Scientist: What surface of the target does this binder cover?

Colleague: A largely helical face of the UPF0305 protein Mpet_1094 from Methanolacinia, with hydrophobic patches bordered by charged residues. Every structure and binding effect here is predicted by computation, not measured.

Scientist: The target sequence is MKASELFEAIKDDLSTISEYISLMKCIHETNSKDSATQSSILVEYDYAAYREIMNEACPNPDIVIESDRVEEFREALNRYFDEYAPGETDLRCYVTNISLYLVFIAKKPLHPPGIDVPDLKVIKGEDGHYYCSRKGKIFDGEPTLCRYCVCRPI

The starting minibinder, 86 residues long, is MSSKRRKKLREKAKKLFDVTDEELEEFEKKAEEIMKSGKGEEIKELIKKVYNIDELDELEEDDREFMVYVGLFSIAANLVKFVLKL

Modelled complex:
């Protein structure tokens, strides 16, 4: 599939959860001045990606993306949410579509550069590549999505 | 607000938003700082629609304002929890 086709599908899906987006906007407005906490970095990274999706043109719109790899990633996220958050329909839609954008379109990490918490550190190297301490490691069945992430191992 | 009434609200928040006591203490502090913003009714309606929670309407105005902001911060913390595990 073309990147532009996936990009439009992502926009369409995110348009179905407008009330959840309004909640994220309220949280963003609350965070805007005072908190550079690790938690706010995560919330703001995803919300910034949401804003890129809705307000900017698709980067590299004619690049071909393997449809089978997109569907594998969707299935992995669905299994994750089925196990850990089965009733969180809007959260699933928000995170799934932002993650699709980050992985296949923007070529950005699933987790924000600059995050540094136990078991997760993401940096942007001087070579312009992203590095993650979690890449290639197993954390009690949690490594399934790292194979899709742009990050290299630290 | 009385210590007994506050304890009752905290137990209700834990049920509605699935938060720990530690999280709730942080959210209470943030809620008290922001409650004067006047956005409580807008946020209440969003929470009701997204999470199908009608119990917020049963609270008196001051209690409802508190619960709505605790709910908002709980929703943010929930996003963080699942994104970190990805």
């Amino acid at each position: 599939m073309k990147a532009s086709e996936l990009f439009e599908a992502i926009k369409d899906d995110l348009s179905t959860i407008s009330e959840y987006i309004s909640l994220m906007k309220c949280i963003h407005e609350t965070n805007s001045k005072d908190s550079a906490t690790q938690s706010s970095i995560l919330v703001e990274y995803d919300y910034a990606a949401y804003r890129e999706i809705m307000n900017e043109a698709c980067p590299n719109p004619d690049i071909v993306i393997e449809s089978d790899r997109v569907e594998e990633f969707r299935e992995a996220l669905n299994r994750y949410f089925d196990e850990y958050a089965p009733g969180e329909t809007d959260l699933r839609c928000y995170v799934t579509n932002i993650s699709l954008y980050l992985v296949f379109i923007a070529k950005k990490p699933l987790h924000p550069p600059g995050i540094d918490v136990p078991d997760l550190k993401v940096i942007k190297g001087e070579d312009g590549h992203y590095y993650c301490s979690r890449k290639g490691k197993i954390f009690d069945g949690e490594p399934t999505l790292c194979r899709y992430c742009v990050c290299r191992p630290i | 607000m009385s210590s007994k009434r506050r304890k009752k609200l905290r137990e209700k928040a834990k049920k509605l938003f699935d938060v720990t006591d530690e999280e709730l203490e942080e959210f209470e502090k943030k809620a008290e700082e922001i409650m004067k913003s006047g956005k409580g009714e807008e946020i209440k309606e969003l929470i009701k629609k997204v999470y199908n929670i009608d119990e917020l309407d049963e609270l008196e105005e001051d209690d409802r304002e508190f619960m709505v902001y605790v709910g908002l911060f709980s929703i943010a913390a929930n996003l963080v929890k699942f994104v970190l595990k990805l």

Mutated residues are always the binder's, and the partners they touch are the target's. Where does it sit?

Colleague: Its third helix lies against the target's Glu19 to Cys26. Its fifth runs from the target's Ile27 past Leu91 to Tyr80.

Scientist: The first trial puts arginine in place of Lys30, which has no steady partner, and phenylalanine in place of Leu79, which touches Val43, Leu91 and Tyr94.

Colleague: The pair is predicted to be advantageous and becomes the running best. Arg30 forms a salt bridge with Asp34, while Phe79 keeps leucine's partners and adds Asp46. The ring may fill that pocket better, though either mutation could be responsible.

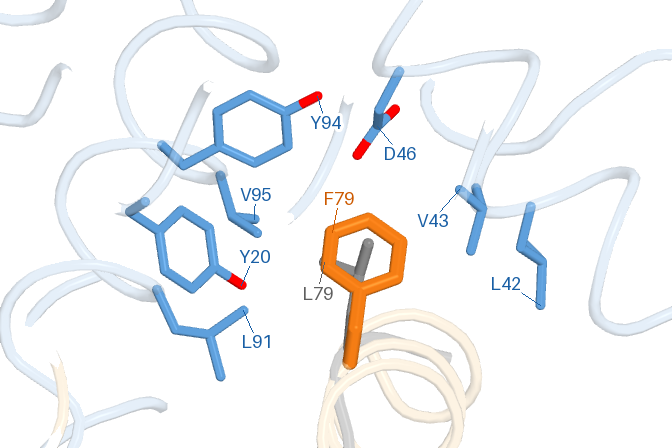
Phenylalanine in place of Leu79 near Val43, Leu91 and Tyr94, with the old side chain gray, the new orange and target residues blue. Each close-up shows one of several predicted models, with close polar atoms joined by dashes; some don't hold up in repeat predictions, and the text doesn't count them.

Scientist: What about asparagine in place of Leu46, which lies on Glu19, Ser22 and Leu23, and tyrosine in place of Leu84, which touches Leu42 and hydrogen-bonds through its backbone to Arg134?

Colleague: That is expected to hurt. Asn46 hydrogen-bonds to Ser22, and Tyr84 trades Leu42 for Val117, Leu120 and bonds to His111 and Asp119. The binder's Tyr51 loses its hydrogen bond to Glu88, which may offset those gains.

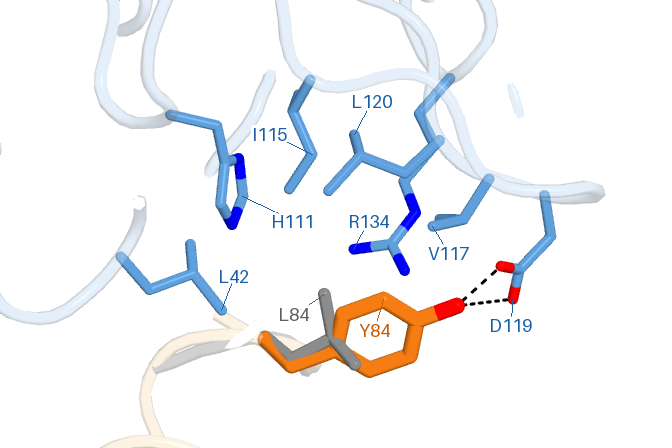
Tyrosine in place of Leu84, near Leu42, Val117 and Asp119.

Scientist: Next, serine in place of Val50, glutamate in place of Ala76 and glutamine in place of Asn78. Valine covers Glu19, Tyr20 and Leu23, alanine meets Ile27, and asparagine bonds to Glu88.

Colleague: These are predicted to be damaging. Gln78 keeps its bond, but Ser50 only grazes Leu23, and Glu76, though bonded to Asn31, puts charge against Ile27 and Val43. Polar groups probably suit these greasy spots poorly.

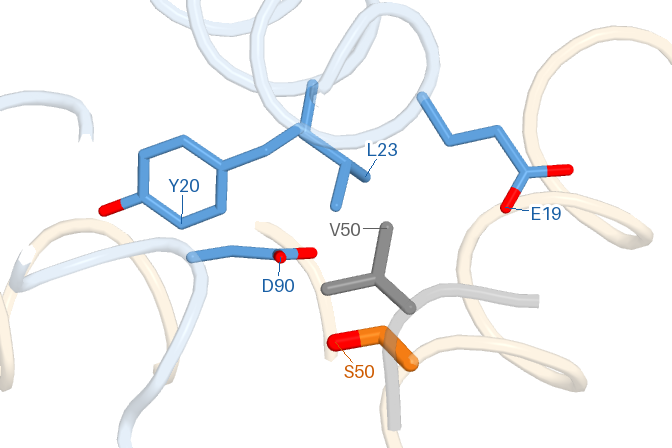
Serine in place of Val50, near Tyr20 and Leu23.

Scientist: Take isoleucine in place of Leu46, phenylalanine in place of Leu84 and methionine in place of Phe82, which touches Tyr84, Ala85 and Leu91 and bonds through its backbone to Tyr80.

Colleague: The prediction is that they hurt. Ile46 shifts toward Cys26, while Met82 and Phe84 gain neighbors. However, the binder's Tyr51 and Asn78 both lose Glu88, perhaps the greater cost.

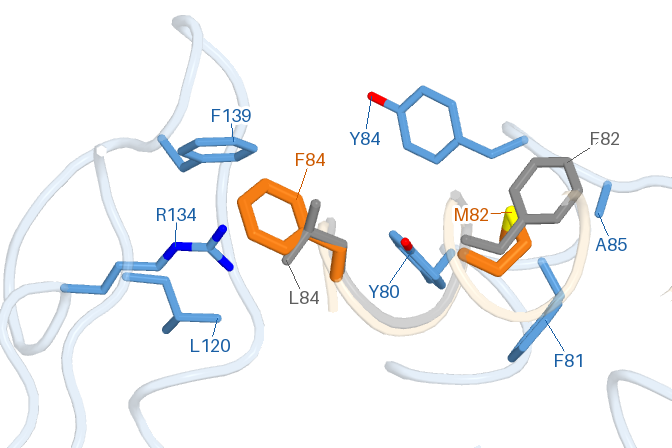
Methionine in place of Phe82 and phenylalanine in place of Leu84, near Tyr80 and Leu120.

Scientist: And valine in place of Ile43, serine in place of Ile75 and histidine in place of Lys85? They touch Cys26, skim Leu23, Met24 and Ile27, and rest on Tyr80, respectively.

Colleague: Damaging, by prediction. Val43 moves to Glu29, Ser75 meets Leu23, and His85 hardly reaches Tyr80. The binder's Leu46 also leaves Glu19 and Leu23, suggesting a less well-seated third helix.

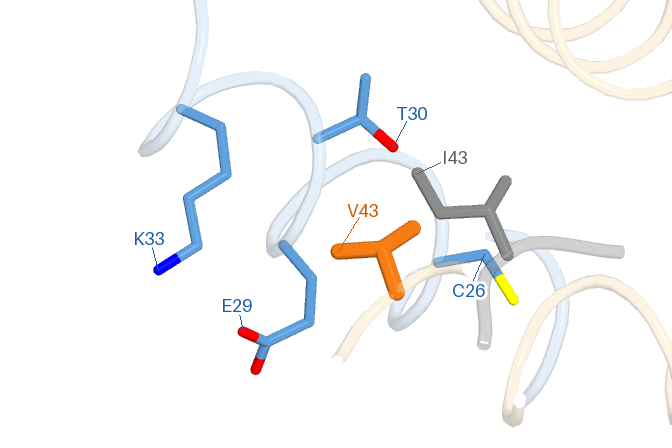
Valine in place of Ile43 near Cys26 and Glu29, with the old binder laid onto the new pose.

Scientist: Now methionine in place of Ile43 on Cys26, serine in place of Asn78 at Glu88, and tryptophan in place of Phe79 in its pocket.

Colleague: This is expected to hurt badly. Met43 switches to Leu23, Ser78 has no steady partner, and Trp79 additionally reaches Leu42 and Val95. The larger ring may crowd the pocket, but nothing isolates it.

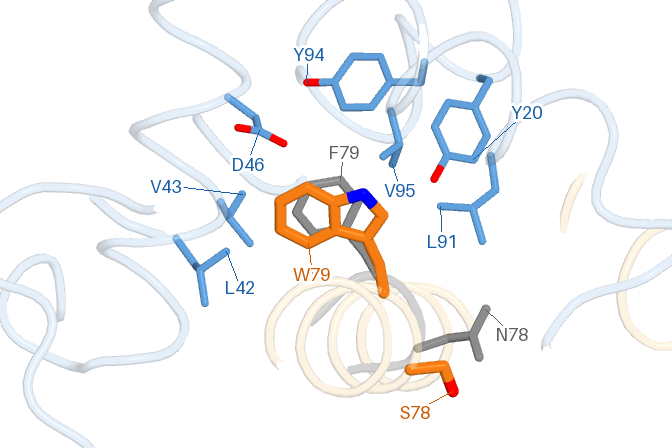
Tryptophan in place of Phe79 and serine in place of Asn78, with Val43, Leu91 and Tyr94.

Scientist: The second helix gets methionine in place of Leu24, which has no steady contact, lysine in place of Arg30, which pairs with Asp34, and lysine in place of Glu33, also near Asp34.

Colleague: They are expected to help, and make the new running best. None holds a steady contact. Removing a negative charge beside the target's Asp34 may relieve repulsion, and the salt bridge appears dispensable.

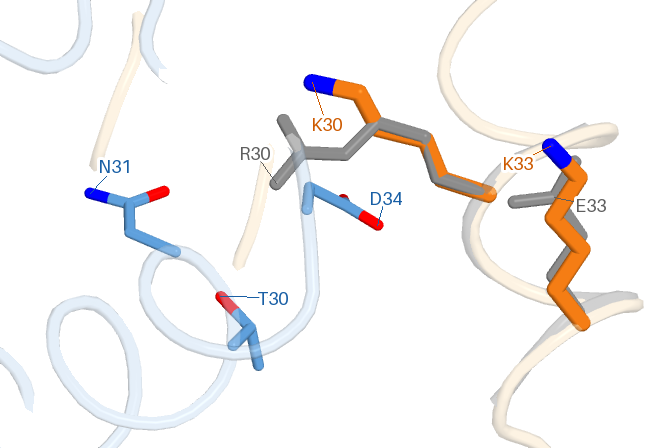
Lysine in place of both Arg30 and Glu33, near Asn31 and Asp34.

Scientist: Consider valine in place of Leu72, asparagine in place of Phe73, arginine in place of Leu84 and aspartate in place of Leu86. In order, they cover Cys26 and Ile27; Thr30; Leu42; and Leu77, Tyr80 and Leu145.

Colleague: That is predicted to be severely damaging. No reliable binding arrangement emerges, so new contacts cannot be described. Shrinking or polarizing so many hydrophobic anchors plausibly undoes the interface.

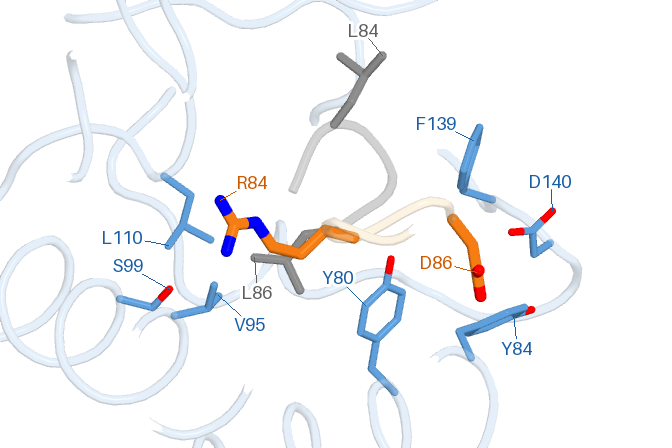
Arginine in place of Leu84 and aspartate in place of Leu86, laid onto the earlier pose near Tyr80 and Val95.

Scientist: Then come isoleucine in place of Phe27, lysine in place of Glu32 and isoleucine in place of Gly71, all without steady contacts, plus arginine in place of Lys85, which touches Tyr80 and pairs with Asp140.

Colleague: The set is predicted to be advantageous and takes over as the running best. Arg85 gives up Asp140 but lies against Tyr80 and Tyr84, while the others still lack partners. Arginine's flat end suits aromatic rings, though replacing glycine might also steady the fifth helix.

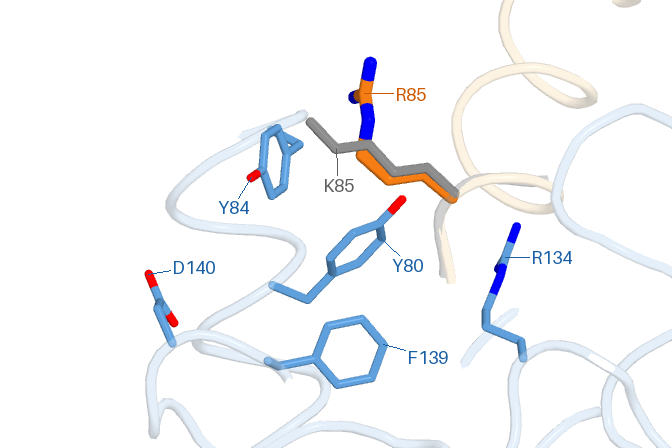
Arginine in place of Lys85, near Tyr80, Tyr84 and Asp140.

Scientist: How about methionine in place of Lys30, threonine in place of Ile43 and leucine in place of Ile47? Ile43 rests on Cys26, while Lys30 brushes Asn31 and Ile47 brushes Leu23.

Colleague: Expect them to hurt. Met30 has no partner and Leu47 settles onto Leu23, but Thr43 scarcely reaches Cys26. Losing that hydrophobic contact is a plausible cause.

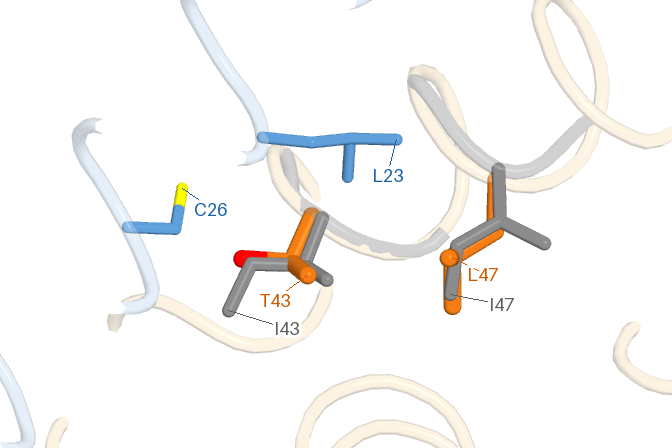
Threonine in place of Ile43 and leucine in place of Ile47, near Leu23 and Cys26.

Scientist: Suppose we have tyrosine in place of both Phe73, on Thr30, and Ile75, skimming Leu23, Met24 and Ile27, with valine in place of Arg85, on Tyr80 and Tyr84.

Colleague: Heavy damage is predicted. Tyr73 keeps Thr30 and Tyr75 bonds to Tyr20, but Val85 retains only Tyr80, and the binder's Tyr51 loses Glu88. A bulky ring at 75 may displace its neighbors.

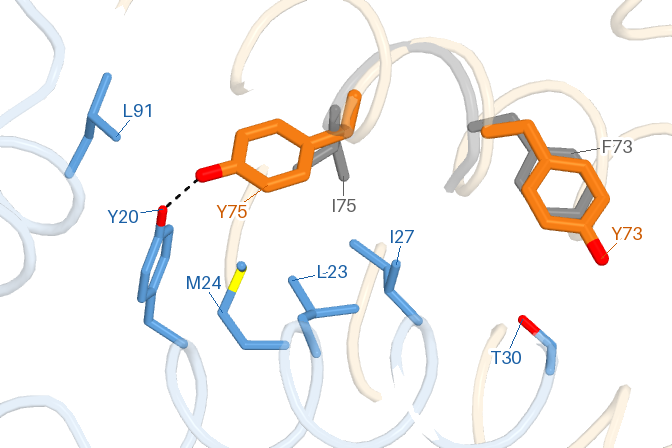
Tyrosine in place of both Ile75 and Phe73, near Tyr20, Ile27 and Thr30.

Scientist: Try lysine in place of Tyr51 and serine in place of Asn78, both bonded to Glu88, with isoleucine in place of Phe82, on Tyr84, Ala85 and Leu91.

Colleague: These are predicted to be tolerated, leaving the running best as it is. Ser78 lets go, but Lys51 forms a salt bridge with Glu88, which may compensate. Ile82 keeps Ala85, Leu91 and the backbone bond to Tyr80.

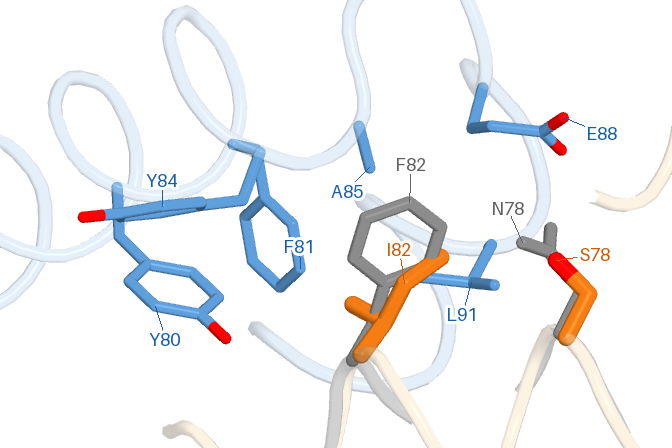
Isoleucine in place of Phe82 and serine in place of Asn78, near Glu88 and Leu91.

Scientist: What of alanine in place of Leu16, valine in place of Ile34, leucine in place of Ile75 and tyrosine in place of Arg85? Leu16 has no partner, Ile34 touches Thr30, Ile75 skims the Leu23 patch, and Arg85 meets two tyrosines.

Colleague: Little change is expected, so nothing carries forward. Leu75 sits more firmly on Leu23, Met24 and Ile27, while Val34 and Tyr85 make only light contact. Gains and losses may cancel.

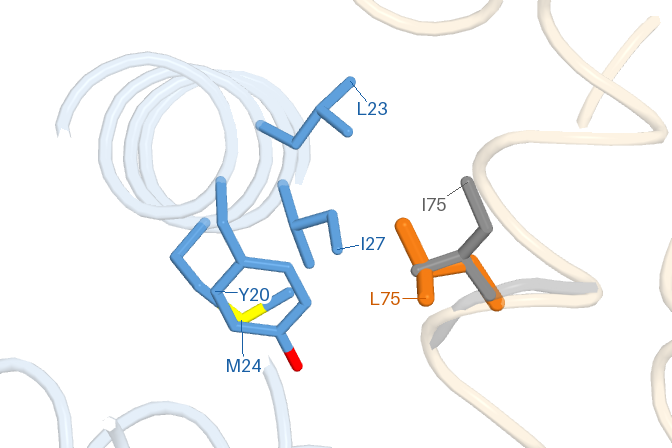
Leucine in place of Ile75, near Leu23, Met24 and Ile27.

Scientist: Now arginine in place of both Ala76, on Ile27, and Phe82, on the Leu91 patch, with serine in place of Leu86, on Tyr80 and Leu145.

Colleague: They are expected to hurt greatly. The binder shifts: Arg76 pairs with Asp46, Arg82 keeps only Tyr84, and Ser86 leaves its patch. A salt bridge seemingly cannot replace that much hydrophobic contact.

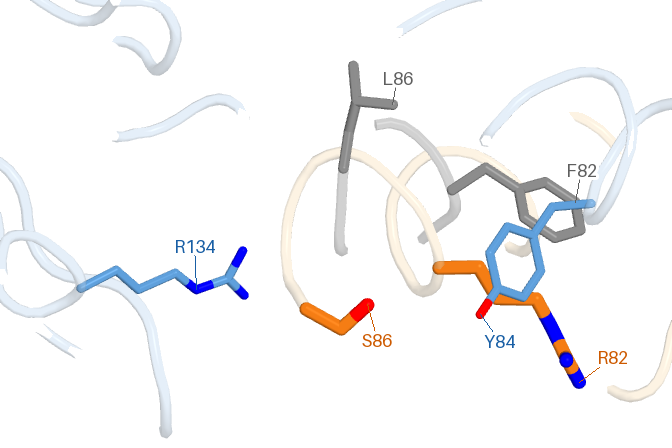
Arginine in place of Phe82 and serine in place of Leu86 near Tyr84 and Arg134, with the old binder laid onto the new pose.

Scientist: And methionine in place of Tyr51, which bonds to Glu88, with valine in place of Ile75, lightly touching the Leu23 patch?

Colleague: The pair is predicted to be damaging. Val75 makes the same light contacts, while Met51 merely brushes Leu23. Unlike tyrosine or lysine, methionine offers Glu88 no polar partner, a likely explanation.

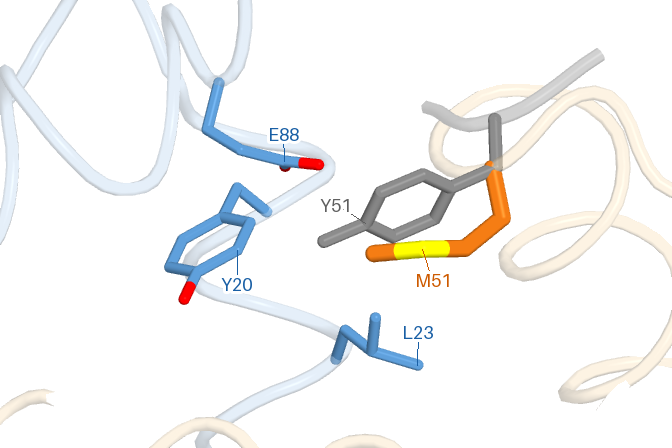
Methionine in place of Tyr51, near Leu23 and Glu88.

Scientist: Take serine in place of Ile34 on Thr30, glutamate in place of Leu84 on Leu42 and Leu120, and tryptophan in place of Leu86 on Tyr80 and Leu145.

Colleague: Tolerated, the predictions say, without displacing the running best. Ser34 loosens, Glu84 keeps Leu42 and the backbone bond to Arg134, and Trp86 adds Leu77 and Val95. There seems to be room for a large hydrophobic group at 86.

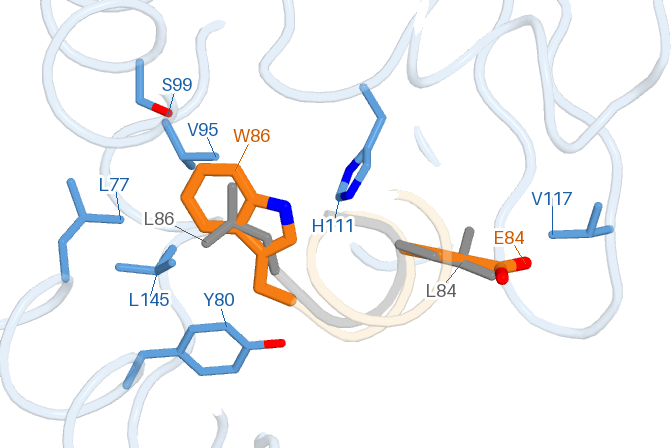
Tryptophan in place of Leu86 and glutamate in place of Leu84, near Tyr80, Val117 and Leu145.

Scientist: Next are aspartate in place of Phe17, which brushes Glu88, alanine in place of Ser37, which has no partner, lysine in place of Phe82, on the Leu91 patch, and tryptophan in place of Leu84, on Leu42 and Leu120.

Colleague: This is predicted to be very damaging. Asp17 loses contact and Ala37 grazes Lys33. Lys82 pairs with Glu88, which the binder's Tyr51 loses, and Trp84 spreads onto Ile115, Val117 and Asp119. Charge in a hydrophobic site, or excess bulk, may outweigh the added contacts.

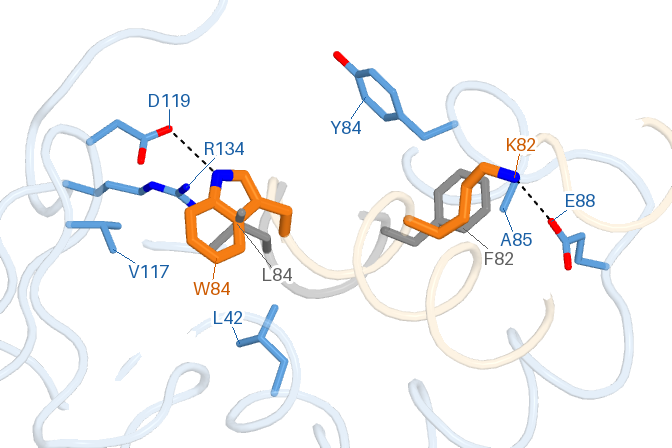
Tryptophan in place of Leu84 and lysine in place of Phe82, near Glu88, Val117 and Asp119.

Scientist: What about asparagine in place of Leu46, on Glu19, Ser22 and Leu23, with glutamine in place of Arg85, on Tyr80 and Tyr84?

Colleague: Both together are predicted to be tolerated, and the running best stays. Asn46 again bonds to Ser22, and Gln85 makes only faint contact. That casts suspicion on tyrosine at 84 in the earlier asparagine trial, although the surrounding sequence differs.

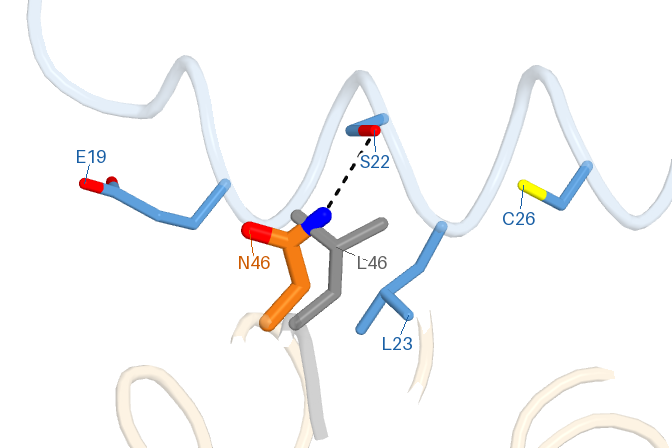
Asparagine in place of Leu46, near Glu19, Ser22 and Leu23.

Scientist: Which design is best overall?

Colleague: The one from the ninth trial, predicted to bind far better than the start, with a confidently modelled interface. It carries Met24, Ile27, Lys32, Lys33, Ile71, Phe79 and Arg85, and reads MSSKRRKKLREKAKKLFDVTDEEMEEIEKKAKKIMKSGKGEEIKELIKKVYNIDELDELEEDDREFMVYVILFSIAANFVKFVLRL

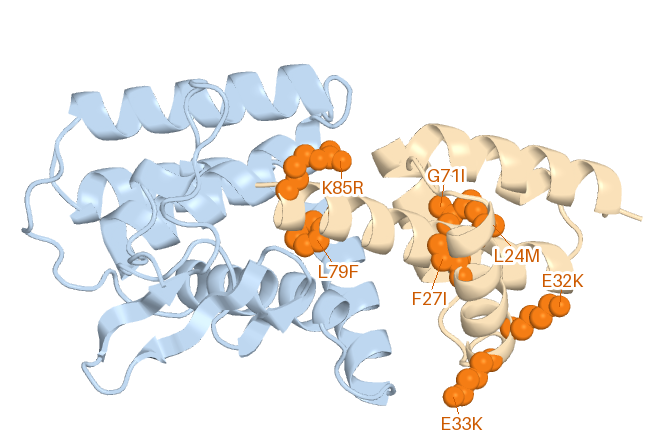
The final complex, with the target pale blue, the binder pale orange and side chains that differ from the start as orange spheres.

Scientist: So what does this target want from a binder?

Colleague: Mutations came in groups, so single-position lessons are inferences. The predictions favor a hydrophobic fifth helix and tail: Leu72, Phe73 and small Ala76 along the target's Cys26 to Thr30, phenylalanine at 79 against Val43 and Tyr94, phenylalanine or isoleucine at 82, and leucine or tryptophan at 86. They also favor Ile43 and Val50 on the third helix, isoleucine or leucine at 75, a side chain at 51 that bonds to the target's Glu88, and backbone bonds to its Tyr80, His111 and Arg134. Binder positions 34, 46 and 85 look more forgiving.

They disfavor charge at 76 or 82, aromatic rings at 75 or 84, tryptophan at 79, small polar residues at 50 or 86, and possibly an acid near the target's Asp34. Extra contacts alone do not reliably improve predicted binding.